# A minibinder against a copper-binding protein

A tryptophan on a strand of the target, a copper-binding protein, was the most distinctive residue of this site. Its broad indole ring offered a surface for nonpolar side chains to gather around.

Target sequence: MHTPLRIAGLAASLLCAALPASARDLTKGRTDLPDLVLGDDQGNDYAVSAKDIEMEAGKAYRLRITAKGQKEYKFFAPEFFRGVWMNQIIVNHLEVHMAGPPHHLEFDDQGTMEVEFVTVRAGEFPWFVQGLESRGMTGRFIVK

Starting binder, 64 residues: QPPKRDLEWDEDGNLILYVDGELTEVLKAENGRPAPEKAIEFFRRNGMDEAADSQEAWVRRQRQ

Folding the sequences together gives this model.
């Protein structure tokens, strides 16, 4: 009688597919990208969590950009920002509604800025932290 | 394959869309930017249905 081992397969199978219709209503049609983190909590102010951030054109995204390091971070991606439709930037639950792309995002202290956007222009667009490029604080938004 | 889309923001806050090198739409500014509701229709017309759904949800959240 080997029935107990077959029951173990039941536990893995169907859980995640059936879940939450209500959560989808809050984020319908939007993909939440992994956070882009500048600096770390181990004393490396020049760490980045990722260099390349991949997206599809014509899609809605949210990206959180988080400063964890002790430096001031001037985050630039002007060619990327000009190629998107951007509804808002959120800082501390406060919404800045946009009338065009931002020039840059400036972190004078630790914190998170959330940007919500629709990608329109496909391409590869550099992002960089101004003045810290030689420390490796650069990467690309890749929109396919 | 998605069409090749490009954007231009003019001095009046209008959004100009090009598809495959041809100007196809202008979303005219109202109070300094194109109305977010009109972006829904724009995304739908361009086959960007997930983006349109997201924009609809965002617009609905603004009314709470």

That tryptophan, target W85, met the binder's W9, L15, P34, A39 and F43. The binder's first strand ran beside target V120 and R121, and its second helix crossed target N87 and Q88. Every structure and every gain or loss described here was computed, not measured. Each candidate was made from, and compared with, the parent sequence, the best design up to that point. All replacements were in the binder.

## 1. R45→A

R45, in the first helix, had no steady contact with the target. When R45→A was applied, predicted binding went up, and this candidate became the parent sequence. Alanine made no steady contact either, so the interface did not explain the gain, though alanine does suit helices.

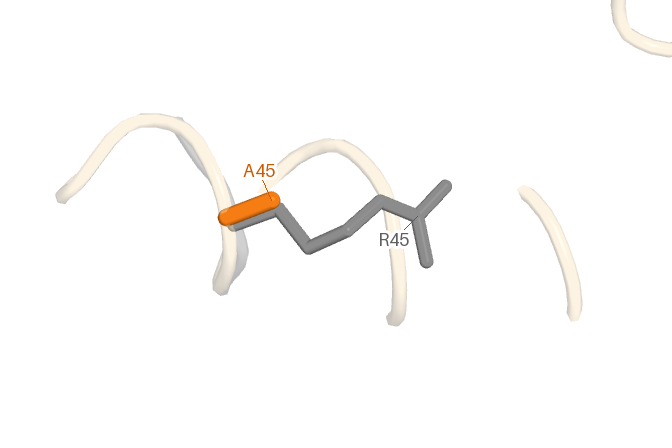
R45→A, with no target residue close enough to draw; close-ups show old side chains in gray, new ones in orange and target residues in blue. Here and below, any dashes link polar atoms that lie close in one sampled model; the description keeps to bonds found in a majority of the models.

## 2. L15→F, R33→A, A51→T

L15, in the second strand, lay against target W85. Loop residue R33 touched target A99 and hydrogen-bonded to the M98 backbone, while A51, in the second helix, met target V118. Predicted affinity for this candidate went down sharply, and no reliable complex emerged. Lost arginine contacts or crowding by the larger residues could have been responsible.

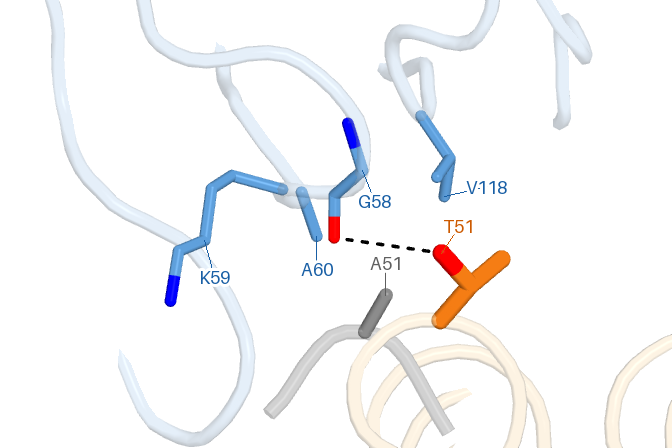
A51→T beside target G58, K59, A60 and V118.

## 3. R5→Q, W9→F, G32→V

In the first strand, R5 touched target V120, and W9 rested on target W85, G100 and P101. Loop residue G32 grazed target A99. The model expected binding to fall steeply and could not place the binder with confidence. Phenylalanine covers less surface than tryptophan, and valine restricts a loop more than glycine; either might have mattered.

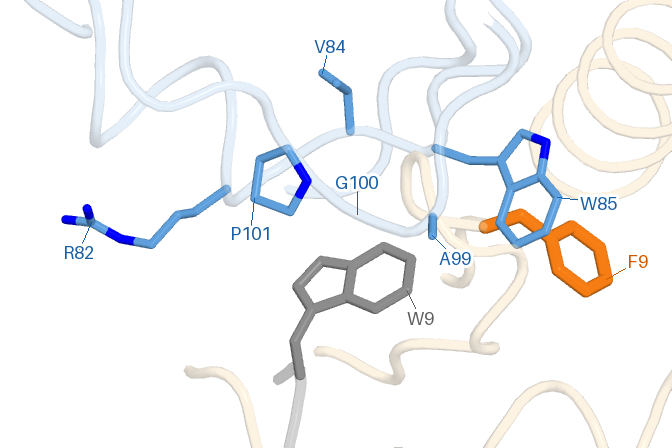
W9→F, overlaid on the earlier pose, near target R82, W85, G100 and P101.

## 4. L7→A, W58→Y, Q62→R

L7, in the first strand, nestled against target G83, V84 and V120, with a backbone hydrogen bond to R121. In the second helix, W58 covered target N87, Q88 and H97 and hydrogen-bonded to Q88, while Q62 brushed target E95 and H97. It seemed from the prediction that these replacements left affinity far lower. The pose became uncertain, possibly because alanine could not fill leucine's nonpolar niche.

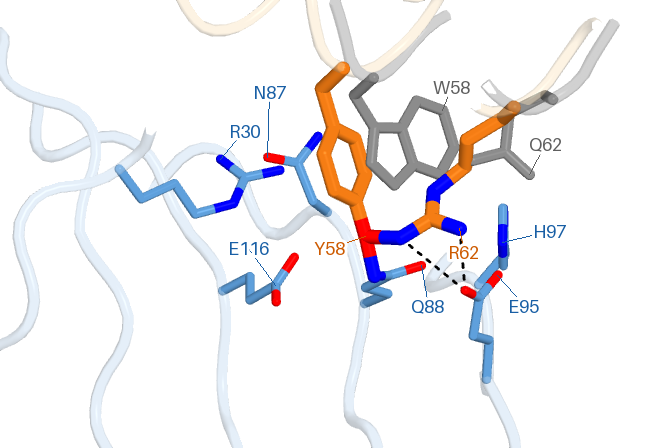
W58→Y and Q62→R near target N87, Q88, E95 and H97.

## 5. R33→T, A39→L, E50→H

R33 bonded to the backbone of target M98, and A39, in the first helix, touched target W85. E50, in the second helix, formed a salt bridge with target K59. Given these replacements, predicted binding dropped heavily.

T33 lost the hydrogen bond, and H50 traded the salt bridge for packing on target K59 and A60 and a bond to the A60 backbone. L39 still touched target W85, but binder F43 and Q55 no longer packed there, suggesting that leucine had crowded its neighbors.

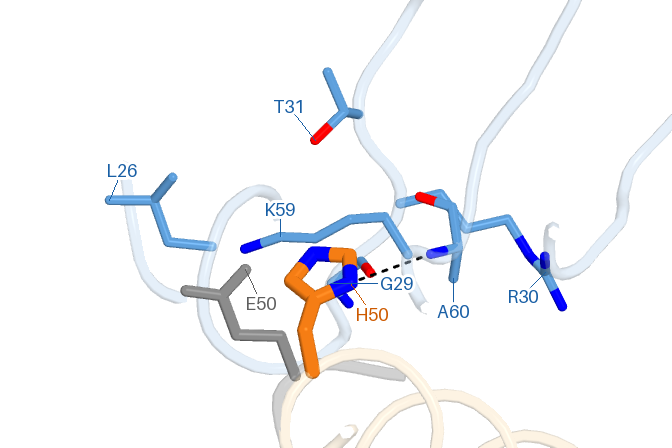
E50→H near target G29, K59 and A60.

## 6. R5→M, L7→Y, A57→I

R5 and L7 both met target V120, L7 also touching G83 and V84; A57, in the second helix, had no steady partner. When these replacements were applied, computed binding went far down, leaving no dependable pose. Tyrosine may have been too bulky for a place so near the target's backbone.

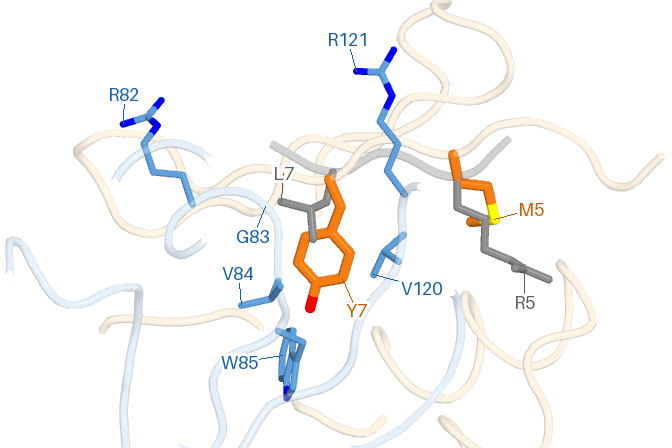
L7→Y and R5→M near target G83, V84, V120 and R121.

## 7. E25→D, S54→Y, W58→Y

E25, in the third strand, had no steady contact. S54, in the second helix, touched only target G29, and W58 lay over target N87, Q88 and H97. Predicted affinity went up, and all three replacements entered the parent sequence.

Y54 reached target R30, A60, E116 and V118 and hydrogen-bonded to N87 and E116. Y58 gave up target H97 but kept its bond to Q88, while D25 remained out of contact. A ring tipped with a hydroxyl suits such mixed polar and nonpolar surface, making Y54 the likeliest contributor, though it was not tested alone. Y58 evidently could be accommodated, which pointed to its companions in candidate 4.

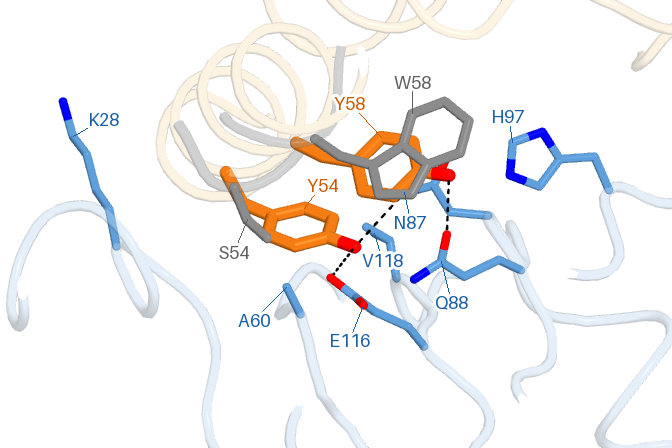
S54→Y and W58→Y among target A60, N87, Q88, E116 and V118.

## 8. R5→E, L27→F, A39→P

R5 touched target V120, while A39 and the third strand's L27 both met target W85. The model expected binding to fall greatly and found no convincing arrangement. Proline, lacking an amide hydrogen, may have disturbed the first helix, although the charge reversal and the added ring were also suspects.

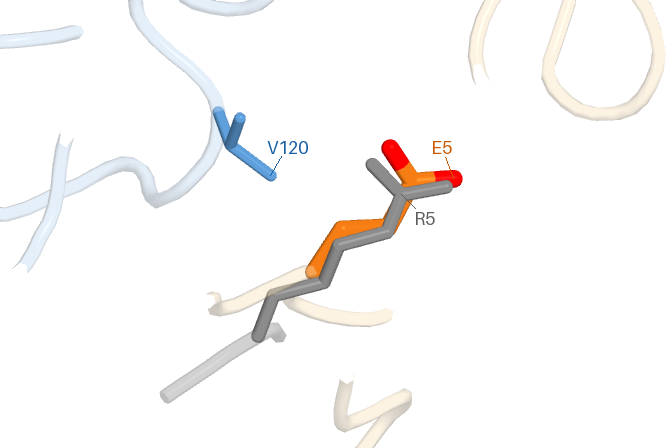
R5→E beside target V120.

## 9. G32→V, A35→M, Y58→T

Loop residues G32 and A35 skimmed target A99 and W85, respectively. Y58 lay on target N87 and Q88, hydrogen-bonding to the latter. These replacements appeared to leave predicted affinity much lower, with the binder's position unresolved. Threonine has a hydroxyl but probably lacked tyrosine's reach, and G32→V again accompanied a large loss.

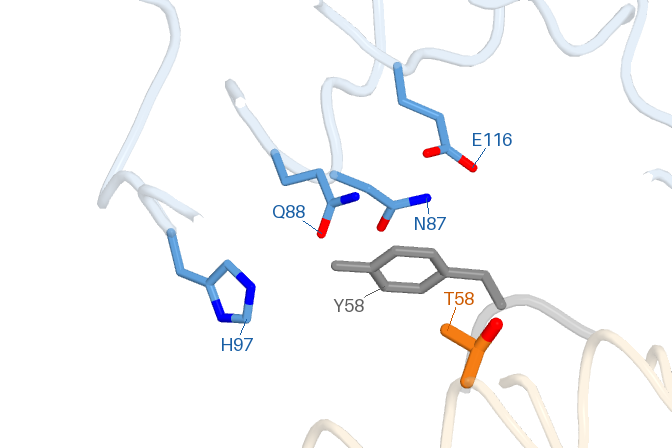
Y58→T, overlaid on the earlier pose, near target N87, Q88, H97 and E116.

## 10. D53→E, Y54→F, R61→W

Along the second helix, D53 grazed target K28 and Y54 hydrogen-bonded to target N87 and E116. R61, though near target R30's like charge, formed a salt bridge with E116 and bonded to the L26 backbone. With these replacements, modelled binding dropped sharply.

F54 still packed but made no hydrogen bonds, W61 merely rested on target L26, and E53 had no steady contact. Binder Q55 and Q62 also lost hydrogen bonds. Nonpolar packing apparently could not substitute for the polar partners of target E116.

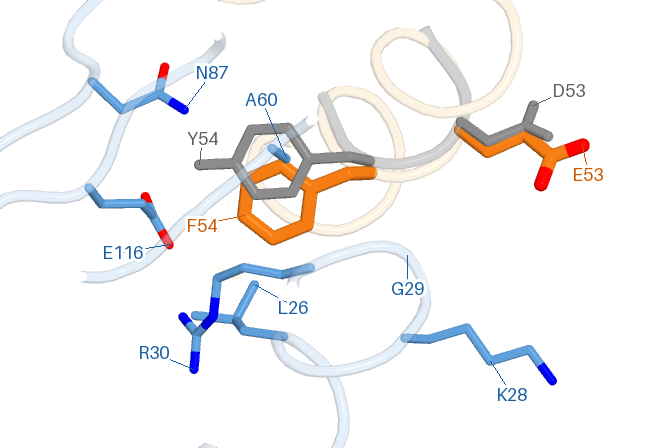
Y54→F and D53→E near target K28, R30, N87 and E116.

## 11. L17→F, A51→F, Q62→S

L17, in the second strand, lightly touched target V120; A51 met target V118; and Q62 hydrogen-bonded to target Q88, E95 and H97. When these replacements were applied, predicted binding went down steeply, and no trustworthy pose remained. A ring at position 51 may have held the helix off the target, while serine was probably too short for glutamine's bonds.

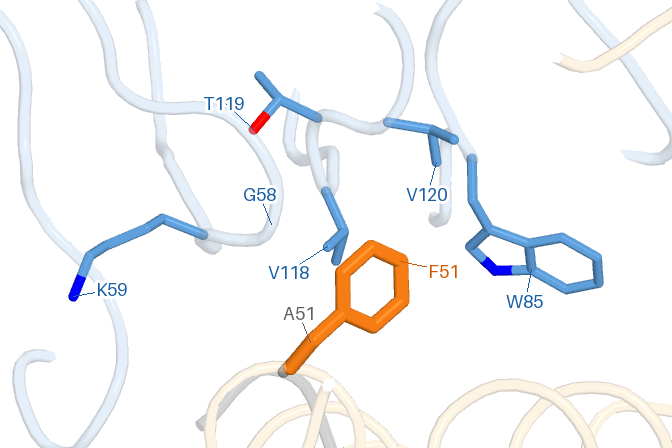
A51→F near target G58, K59, W85 and V118.

## 12. L27→E, P34→K, Y58→A

L27 and loop residue P34 flanked target W85, and Y58 covered target N87 and Q88. Predicted affinity went far down, without a credible complex. Placing charges beside the target's indole and removing the binder's ring at position 58 were both plausible causes.

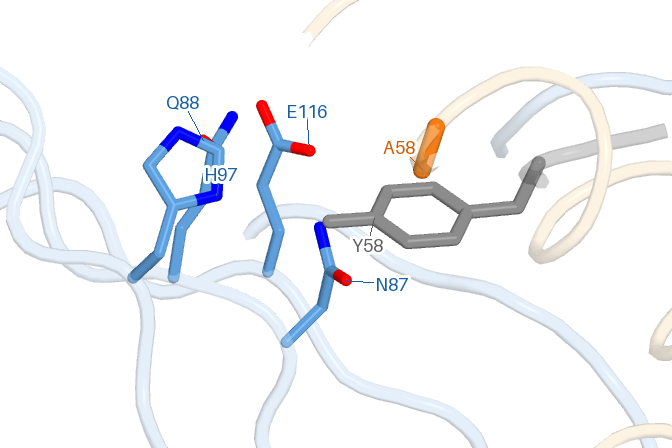
Y58→A near target N87, Q88, H97 and E116.

## 13. Y54→F, Q55→F, Q62→M

All three second-helix residues made hydrogen bonds to the target: Y54 to N87 and E116, Q55 to W85 and N87, and Q62 to Q88, E95 and H97. The model expected binding to fall.

F54 packed broadly, F55 settled on target W85 and V118, and M62 only brushed target H97. The pose shifted, and binder E8 took over D6's salt bridge with target R121. The new packing apparently did not repay the lost hydrogen bonds.

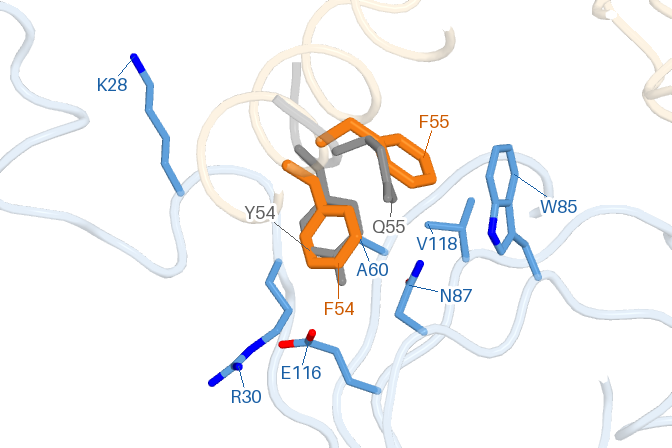
Y54→F and Q55→F near target W85, N87, E116 and V118.

## 14. L7→I, A57→V, R61→K

L7 sat against target G83, V84 and V120, A57 grazed target D25 and K28, and R61 engaged target L26 and E116. It seemed that these replacements left computed affinity lower.

I7 preserved leucine's contacts and added target R82, and V57 only skimmed target D25. K61 had no steady partner, however, and binder Y54 lost its bond to target N87 and its packing on E116 and V118. The cost therefore probably arose along the helix, where lysine did not reproduce arginine's contacts.

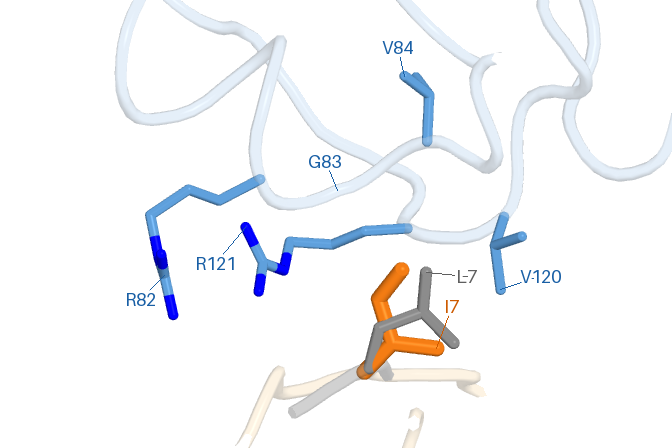
L7→I near target R82, G83, V84, V120 and R121.

## 15. E8→D, L27→V, A35→P

E8, in the first strand, had no steady contact; L27 rested on target W85, and A35 grazed it. Given these replacements, predicted binding rose, and all three were carried into the parent sequence.

D8 formed a salt bridge with target R82, its shorter side chain perhaps positioning the charge better. V27 and P35 had no steady target contact, but binder R33 now lay on target W85 and bonded to the M86 backbone. Binder Y58 gained a bond to target N87's backbone. Proline may have steadied the loop, though the contributions could not be separated.

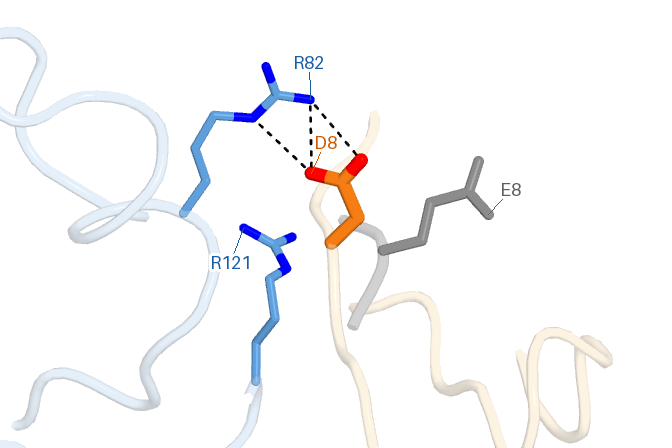
E8→D beside target R82 and R121.

## 16. G32→V, Q55→F, Q62→H

G32 skimmed target A99, Q55 hydrogen-bonded to target N87, and Q62 touched target H97. When these replacements were applied, expected binding went down sharply, with no well-defined pose. Phenylalanine could not supply Q55's bond. Every candidate carrying G32→V had also lost its pose, hinting that the loop needed glycine's flexibility.

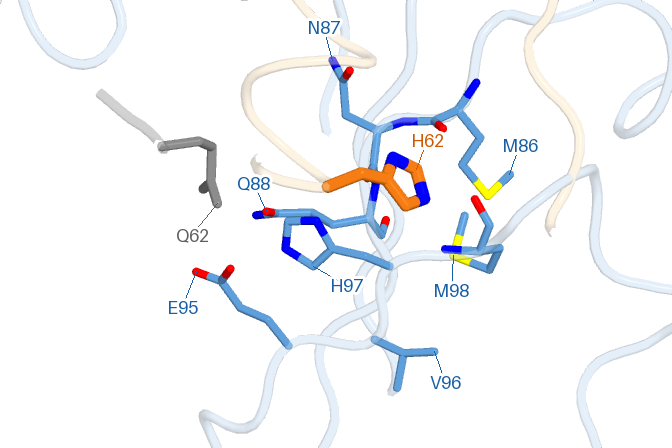
Q62→H, overlaid on the earlier pose, near target Q88, E95 and H97.

## 17. W9→L, R33→K, A51→L

W9 touched target R82, W85, G100 and P101 and bonded to the R82 backbone. R33 lay on target W85, bonding to the M86 and M98 backbones, and A51 grazed target G58 and V118. Predicted affinity went down by a wide margin.

K33 kept arginine's backbone bonds, and L51 packed on target G58, K59 and V118. The pose shifted, however: L9 took over L7's contacts with target G83, V84, V120 and R121, and binder D6 lost its salt bridge. The strand seemed to have slipped by two residues, perhaps for want of its tryptophan anchor.

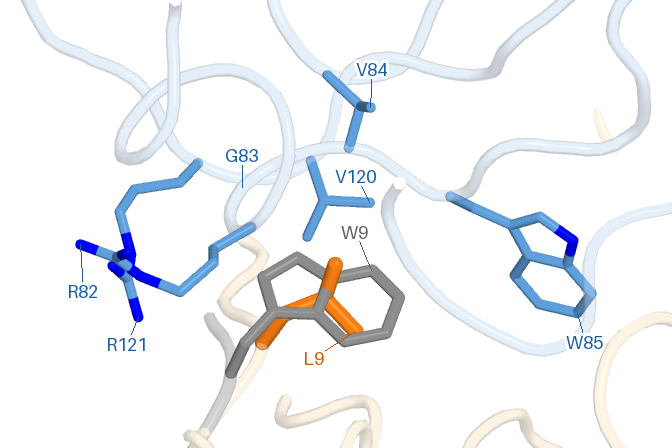
W9→L, with the old binder overlaid on the new pose, near target G83, V84, W85 and V120.

## 18. D8→T

D8 formed a salt bridge with target R82. For D8→T, the model expected binding to fall. T8 bonded to that arginine's backbone instead, while binder W9 lost its own bond there and binder P34 left target W85. Made alone, this replacement showed that aspartate was favored over threonine, probably for its charge pairing.

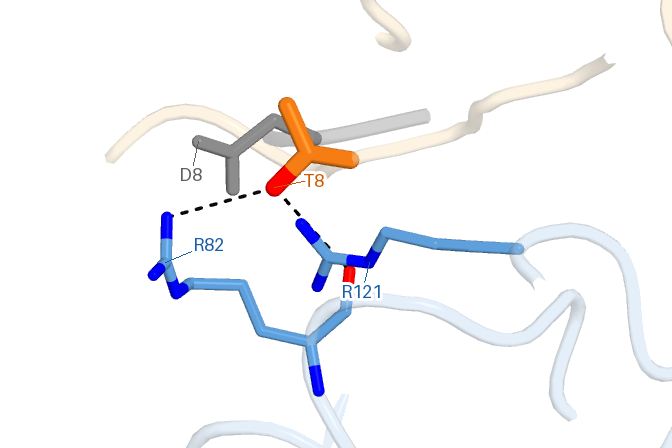
D8→T beside target R82 and R121.

## What the predictions favored

Candidate 15 was the best overall, carrying E8→D, E25→D, L27→V, A35→P, R45→A, S54→Y and W58→Y. Its predicted binding was far better than that of the starting design, and its interface was modelled with confidence.

Final sequence: QPPKRDLDWDEDGNLILYVDGELTDVVKAENGRPPPEKAIEFFRANGMDEAADYQEAYVRRQRQ

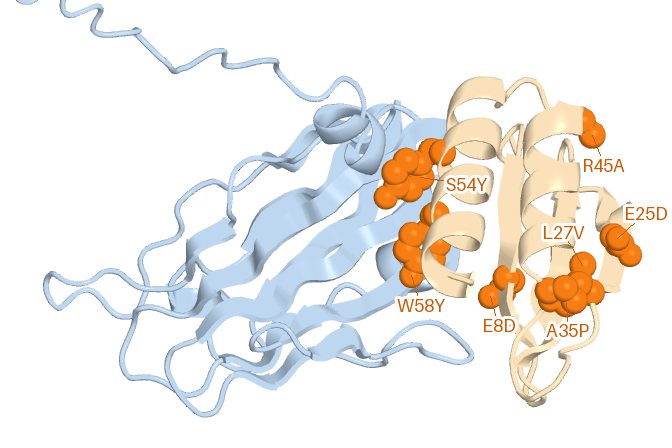
The final complex, with the target pale blue, the binder pale orange and side chains that differ from the start as orange spheres.

The predictions favored enclosing target W85 with the binder's W9, L15, R33, P34, A39 and F43. Along the first strand, they favored a medium-sized aliphatic residue at position 7, flanked by aspartates at 6 and 8 for target R121 and R82. The second helix fared best with side chains able to make polar contacts: E50 for target K59, Y54 for E116, and Q55 and Y58 for N87 and Q88. R61 and Q62 were also retained, although R61 was not among the final contacts.

Changes to avoid included enlarging the binder's G32, A39 or A51, shrinking its W9 or Y58, and exchanging the second helix's hydrogen bonds for nonpolar packing. Because these were tested only alongside other replacements, each warning remained an inference.